The target is a NUDIX hydrolase from the Patescibacteria group.

Target sequence: MTEDRFTLRASVHIFFMKDKDILLSLRKNISSDGQYSVVAGHLNGGETVTEAIIREAKEEVNVDIDSKDIEMKTVCHSYSKWNGQEFIQFYVICRKWQGELVNNEPDKCGEIKFCPVDSLPDNMVPYIRTAIEKVLSGVKYYEQGWNDDE

Starting binder sequence: MKLIITKIEVKERMAVVDIIEVDFVDENGKEYRQIIEVDEDDDDYEVAKKVIEEEYGAEVIEV

Predicted complex (target, then binder):
Amino acid sequence: MTEDRFTLRASVHIFFMKDKDILLSLRKNISSDGQYSVVAGHLNGGETVTEAIIREAKEEVNVDIDSKDIEMKTVCHSYSKWNGQEFIQFYVICRKWQGELVNNEPDKCGEIKFCPVDSLPDNMVPYIRTAIEKVLSGVKYYEQGWNDDE
Amino acid sequence: MKLIITKIEVKERMAVVDIIEVDFVDENGKEYRQIIEVDEDDDDYEVAKKVIEEEYGAEVIEV
Repeated sequence: MTEDRFTLRASVHIFFMKDKDILLSLRKNISSDGQYSVVAGHLNGGETVTEAIIREAKEEVNVDIDSKDIEMKTVCHSYSKWNGQEFIQFYVICRKWQGELVNNEPDKCGEIKFCPVDSLPDNMVPYIRTAIEKVLSGVKYYEQGWNDDE
Repeated sequence: MKLIITKIEVKERMAVVDIIEVDFVDENGKEYRQIIEVDEDDDDYEVAKKVIEEEYGAEVIEV
């Protein structure tokens, strides 16, 4: 049995976009309180990346996404020097959905709003700001946290 | 054993987690420091308290 093989975690991040505007979510009463992020979550196992994206969209902003409307854009392989943990982070764009985007987690989210990608708030979660830049510039894959300078 | 959390500092946010550094002291003033991962849906203090209580068999108190 090869149960000692390396495993790592995965996460999904959804960029809801209207033209050049991206949906941001203000974190409240949780980690990084007062910073803007995007709809995101863990891959929970027993589900596909597409299924995790659809689930997180419904949970956080109460919309239904058809799998054909998910644009798989970018993968980041991240490492933390602080605890040695690694993630594979999926970033997708969604431009079409059913229902009205609403803040469906008011205890954990102070607001949701569309923001022009060229005028992002100063109080963005830093790795999300980086991801937005990478995705919109057409980068398909990047690594973060592997170098001492990062 | 009783412990007091004296500082929580976010060292990094990555993926869907925070990596925090927690400073805490015991009843004799001995200082401790630990790196703790916090899920993005959780509160940093509540997770720090739970982790430290479990690891040290202790009660985290407020002064």

Every structure here, and every gain, loss or tie in binding, is computed rather than measured.

## Trial 1: Glu12Lys + Asp42Lys

On the binder's first strand, Glu12 hydrogen-bonds to target Ser80 and lies against Trp82, while binder loop residue Asp42 makes a backbone hydrogen bond with target Ser31. The variant is predicted to bind far less avidly than the parent sequence. No reliable complex emerges. Reversing both charges may upset the electrostatics, but either change could be responsible.

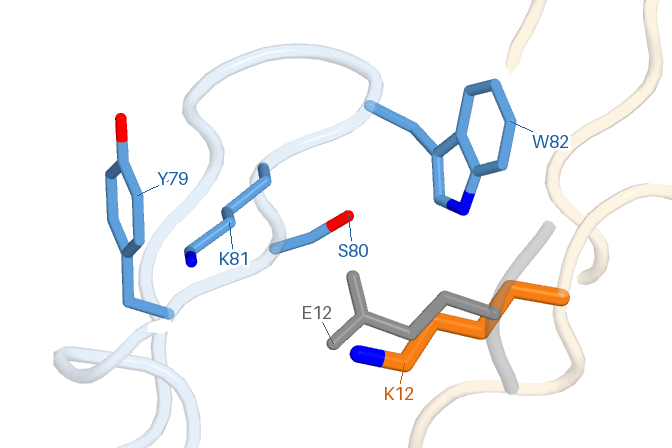
Glu12Lys beside target Ser80 and Trp82, with the old side chain gray, the new one orange and target residues blue. In every panel, a dashed line is a polar contact in that particular model; some don't hold up in repeat predictions, and the text doesn't count them.

## Trial 2: Ala15Pro + Ile35Phe

Binder Ala15, in the loop after the first strand, rests on target Phe87 and Gln89, its backbone hydrogen-bonding to Tyr127. Binder Ile35, on the third strand, meets target Trp82. This variant is expected to bind much worse and cannot be placed with confidence. Proline may distort the loop, or phenylalanine may crowd the tryptophan.

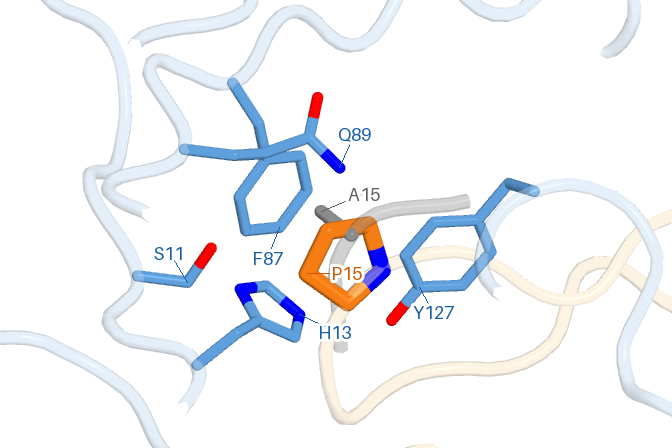
Ala15Pro with target Phe87, Gln89 and Tyr127.

## Trial 3: Ile19Val + Glu37Arg

Ile19, on the binder's second strand, contacts target Trp82 and Asn83. Binder Glu37 forms a salt bridge with target Arg9 and a hydrogen bond to Asn83. According to the structural model, the pair sharply decreases binding, leaving no trustworthy pose. Putting arginine opposite arginine is the obvious suspect, though the smaller valine may contribute.

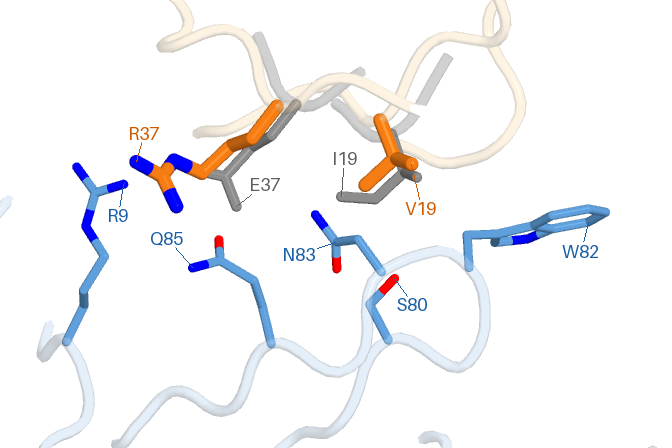
Ile19Val + Glu37Arg near target Arg9, Trp82 and Asn83.

## Trial 4: Asp18Glu + Asp43Asn

Binder Asp18 sits against target Ser31 and hydrogen-bonds to the backbone and side chain of Ser32. Binder loop residue Asp43 only grazes target Asn29. Our calculations indicate that these changes favor complex formation, and the variant becomes the parent sequence.

Glu18 keeps the aspartate's contacts, and Asn43 brushes target Asn29, Ile30 and Ser31. Binder Met14 gains target Phe87, while the hydrogen bond to target Tyr127 passes from the backbone of binder Ala15 to that of Val16. Longer reach or one less charge in an acidic loop might help, but the contacts offer no clear explanation.

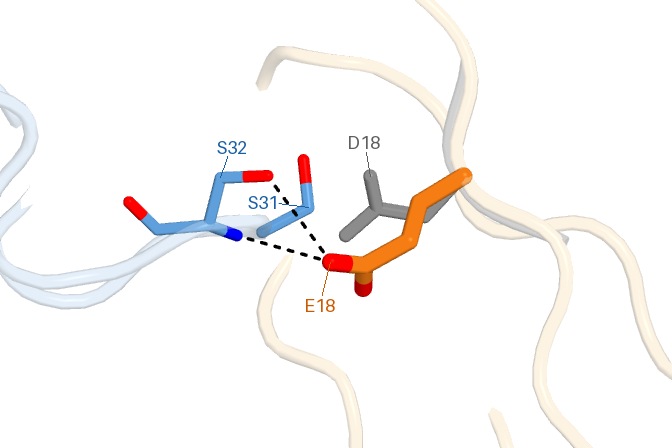
Asp18Glu with target Ser31 and Ser32.

## Trial 5: Glu18Ser + Val38Tyr

Binder Glu18 holds target Ser31 and Ser32, and Val38, on the binder's third strand, also leans on Ser31. The variant is predicted to bind much less avidly than the parent sequence, and its placement is uncertain. Serine may be too short to replace the carboxylate, and tyrosine too large for the valine's space.

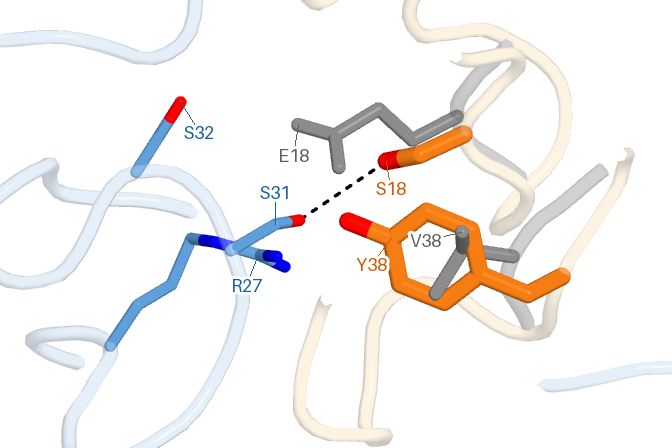
Glu18Ser + Val38Tyr near target Arg27, Ser31 and Ser32.

## Trial 6: Ile35Tyr + Asp42Gln

Binder Ile35 touches target Trp82, and binder Asp42 pairs with target Ser31 through the backbone. This variant is expected to bind worse. Both interactions survive, and some packing is added, including binder Asp41 against target Lys108, so the contacts do not account for the decline.

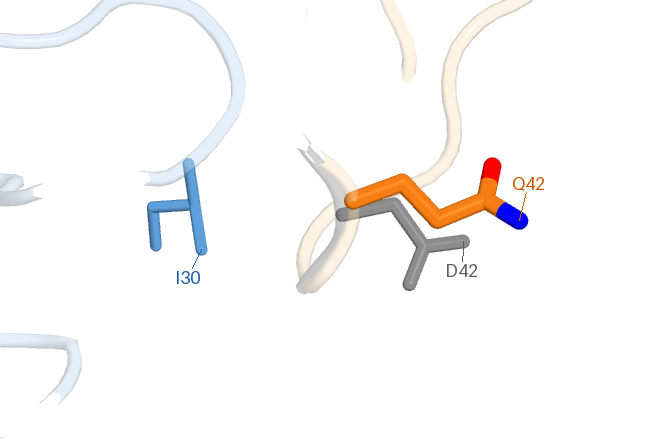
Asp42Gln beside target Ile30.

## Trial 7: Lys11Met + Asp39Gly

Binder Lys11 lies along target Trp82. At the end of the binder's third strand, Asp39 hydrogen-bonds to target His42 and, through its backbone, to Ser31. According to the structural model, binding is essentially unaffected, and the parent sequence stays.

Met11 still covers the tryptophan, suggesting that lysine's aliphatic stem is the useful part. Gly39 keeps the backbone bond but gives up His42, and binder Glu18 loses a bond to target Ser32. These bonds may be dispensable, or offset by new packing elsewhere.

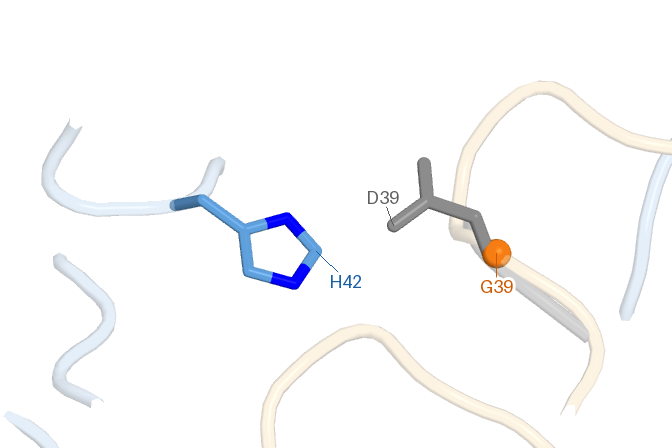
Asp39Gly beside target His42.

## Trial 8: Val17Ala + Val38Leu

These binder strand valines rest on the target, Val17 on Phe87 and Val38 on Ser31. Our calculations indicate that the changes strongly disfavor complex formation, with no dependable pose. Alanine would cover less of the aromatic ring, and both replacements lack the beta branching that suits a strand, so packing or the binder's fold could suffer.

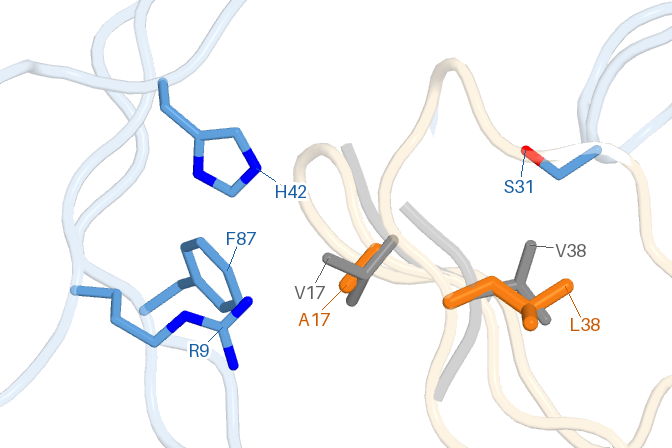
Val17Ala + Val38Leu with target Phe87 and Ser31.

## Trial 9: Arg13Met + Glu37Asp

On the binder's first strand, Arg13 hydrogen-bonds to target Ser31 and contacts Ser32, Val125 and Tyr127, close to the similarly charged Arg27. Binder Glu37 engages target Arg9 and Asn83. The variant is predicted to bind less avidly than the parent sequence.

Met13 keeps the packing and removes the repulsion but loses the hydrogen bond. Asp37 retains its partners and adds target Gln85. The lost bond may matter, or the shorter acid may reach Arg9 only with some strain.

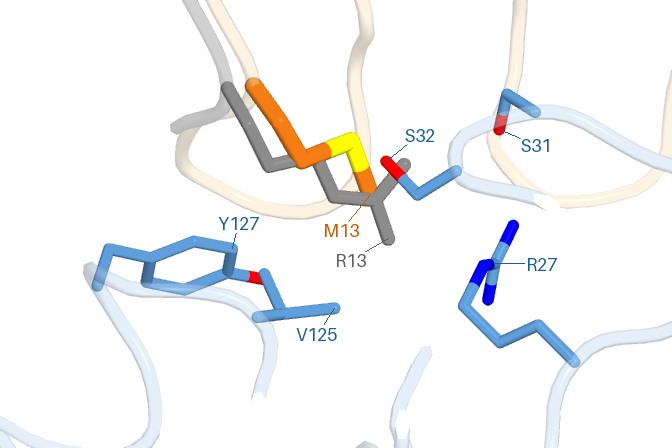
Arg13Met among target Arg27, Ser31, Ser32, Val125 and Tyr127.

## Trial 10: Glu18Asp + Glu40Met

Binder Glu18 bonds to target Ser32. Binder loop residue Glu40 makes a backbone hydrogen bond to target Arg27 but sits near the target's acidic Glu56 and Glu60. This variant is expected to bind about equally well and is not carried forward.

Asp18 makes the same contacts as glutamate. Met40 sheds the repulsion, adds a backbone bond to target Ser31 and settles against target Ala40 and Gly41. Meanwhile binder Met14 loses target Phe87 and binder Val16 loses target Ala40, so gains and losses may cancel.

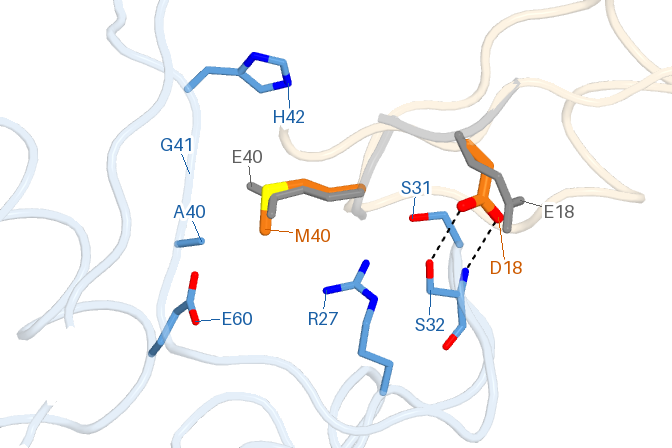
Glu18Asp + Glu40Met with target Arg27, Ser31, Ser32, Ala40, Gly41 and Glu60.

## Trial 11: Glu37Lys + Val38Ile

Binder Glu37 pairs with target Arg9, and its neighbor Val38 touches target Ser31. According to the structural model, the changes greatly decrease binding, and no convincing complex forms. Since valine to isoleucine is conservative, suspicion again falls on a positive charge facing Arg9, though neither change is tested alone.

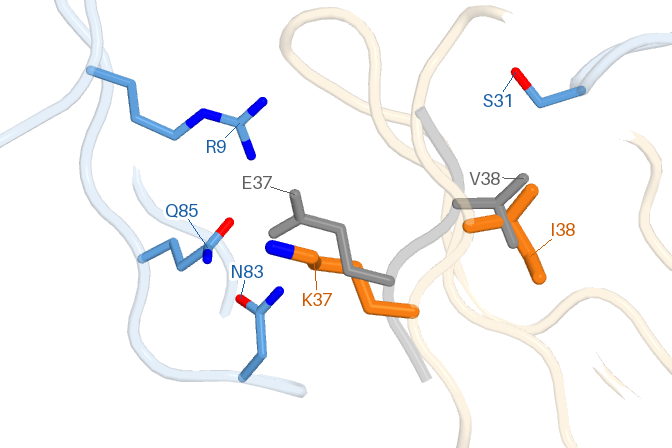
Glu37Lys + Val38Ile near target Arg9, Ser31 and Asn83.

## Trial 12: Glu12Gln + Glu40Asn

Binder Glu12 contacts target Ser80 and Trp82, while binder Glu40 holds target Arg27 by its backbone, near Glu56 and Glu60. Our calculations indicate that the two amides favor complex formation, and this variant becomes the parent sequence.

Gln12 keeps its contacts and adds a hydrogen bond to the backbone of target Tyr79, plausibly because an amide can donate where a carboxylate cannot. Asn40 escapes the repulsion and adds a bond to Arg27. The backbone of binder Ala15 now bonds to target Gln89 and takes Tyr127 back from binder Val16. Either change could supply the gain.

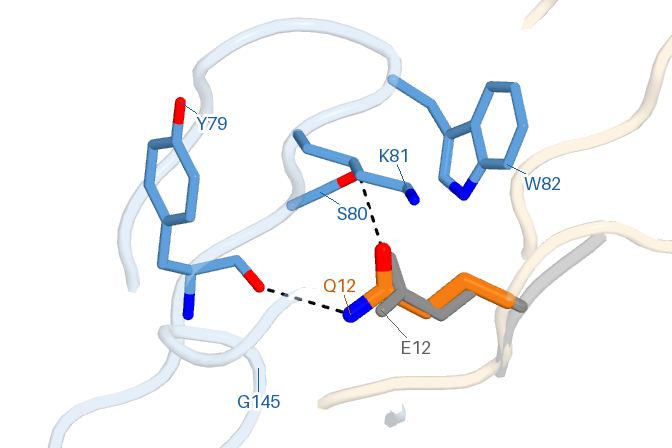
Glu12Gln with target Tyr79, Ser80 and Trp82.

## Trial 13: Ala15Thr + Glu37Asp

Binder Ala15 nestles against target Phe87 and Gln89, with backbone bonds to Gln89 and Tyr127, and binder Glu37 reaches target Arg9 and Asn83. The variant is predicted to bind far less avidly than the parent sequence, with no credible pose to inspect. Aspartate at 37 also accompanied the earlier decline with Arg13Met, but this pair alone cannot separate its effect from threonine's.

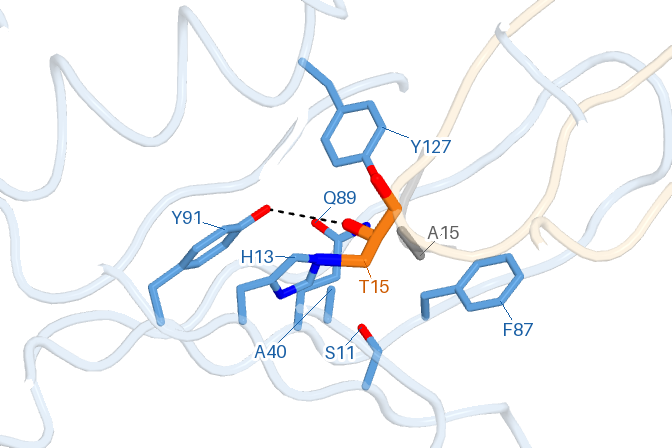
Ala15Thr among target Ser11, His13, Phe87, Gln89 and Tyr127.

## Trial 14: Ile35Gln + Glu37Asp

Along the binder's third strand, Ile35 meets target Trp82 and Glu37 meets target Arg9 and Asn83. This variant is expected to bind much worse and again cannot be positioned reliably. Glutamine offers the tryptophan a less hydrophobic partner, and the recurring losses with Asp37 suggest that glutamate's length matters.

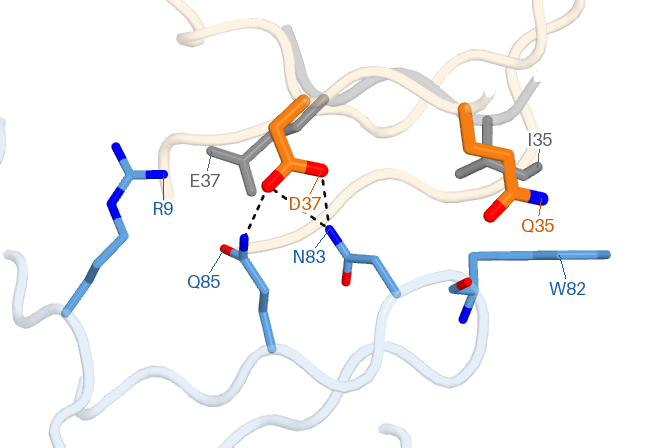
Ile35Gln + Glu37Asp near target Arg9, Trp82 and Asn83.

## Trial 15: Arg13Tyr + Ala15Thr

In the current parent sequence, Arg13 hydrogen-bonds to target Ser32, and Ala15 contacts target Phe87, Gln89 and Tyr127. According to the structural model, the pair increases binding, and both changes are carried forward.

Tyr13 trades the hydrogen bond for packing across target Ser32, Gln35, Val125 and Pro126. Thr15 hydrogen-bonds to target Ser11 and His13 and fits against Phe87, Gln89 and Tyr127, keeping the backbone bond to Tyr127 but not Gln89. Its hydroxyl and methyl seem suited to this partly polar, partly aromatic pocket. That points toward Asp37 as the problem in trial 13, although threonine may need Tyr13 beside it.

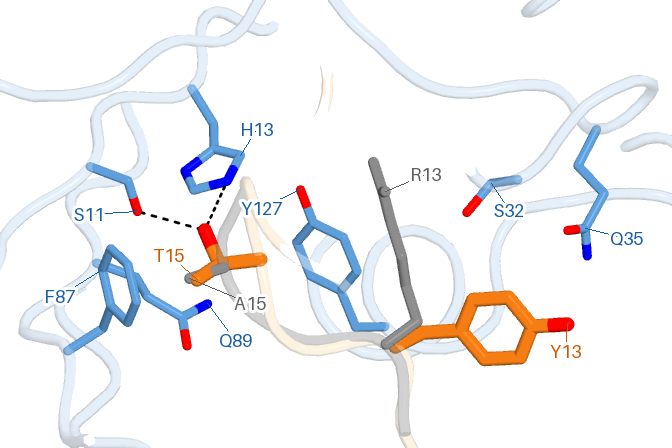
Arg13Tyr + Ala15Thr with target Ser11, His13, Ser32, Gln35, Phe87 and Tyr127.

## Trial 16: Tyr13Pro + Thr15Asp

Binder Tyr13 covers the patch around target Val125 and Pro126, and binder Thr15 bonds to target Ser11 and His13. Our calculations indicate that the changes strongly disfavor complex formation.

Pro13 only skims target Ser32 and Pro126. Asp15 bonds to target Ser78 and Gln89 instead, keeping the Tyr127 backbone bond but losing threonine's packing. Binder Gln12 and Met14 also lose contacts, with target Tyr79 and Glu86 respectively. Proline may disturb the strand, and a carboxylate may be costly to bury.

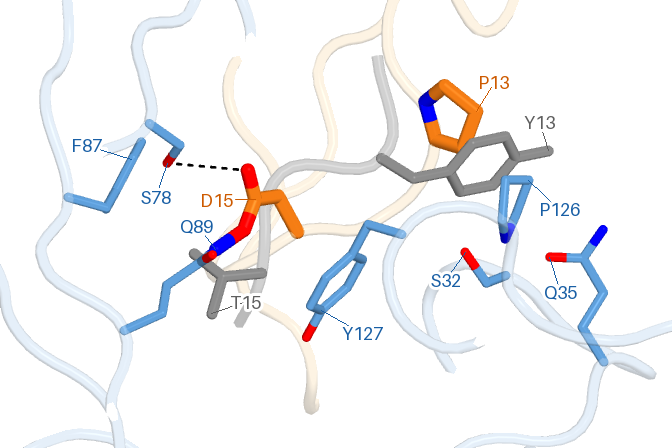
Tyr13Pro + Thr15Asp with target Ser32, Ser78, Gln89, Pro126 and Tyr127.

## What the predictions favor

The best design comes from trial 15 and carries Glu12Gln + Arg13Tyr + Ala15Thr + Asp18Glu + Glu40Asn + Asp43Asn. Its interface is modelled with confidence, and it is predicted to bind far better than the starting binder.

Final sequence: MKLIITKIEVKQYMTVVEIIEVDFVDENGKEYRQIIEVDNDDNDYEVAKKVIEEEYGAEVIEV

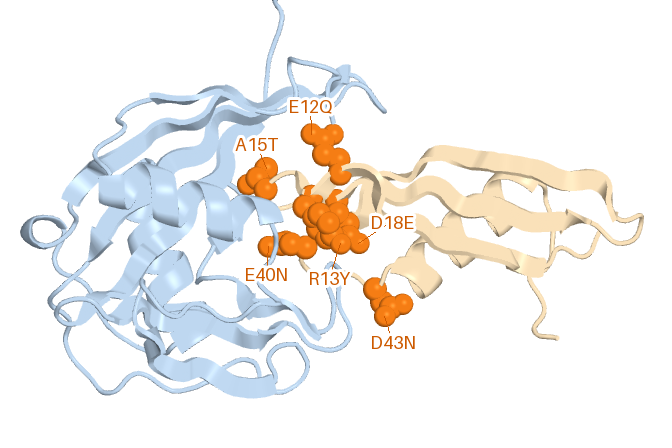
The final complex, with the target pale blue, the binder pale orange and side chains that differ from the start as orange spheres.

Because changes came in pairs, individual preferences remain inferences. Binder positions 11 to 19 carry much of the interface. The predictions favor an amide at 12 for target Tyr79 and Ser80, an aromatic ring at 13 over Val125 and Pro126, and threonine at 15 for Ser11 and His13. Binder Met14, Val16 and Val17 supply hydrophobic cover for target Phe87, while aliphatic chains at 11, 19 and 35 meet Trp82. Either acid at 18 serves target Ser32.

Further along the binder, the predictions favor glutamate at 37 opposite target Arg9, valine at 38, and neutral asparagines at 40 and 43 in a loop whose backbone holds target Arg27 and Ser31. They argue against a positive or shortened side chain at 37, proline at 13 or 15, an acid at 15, smaller residues at 17 to 19 other than Asp18, and replacing Ile35 or Val38.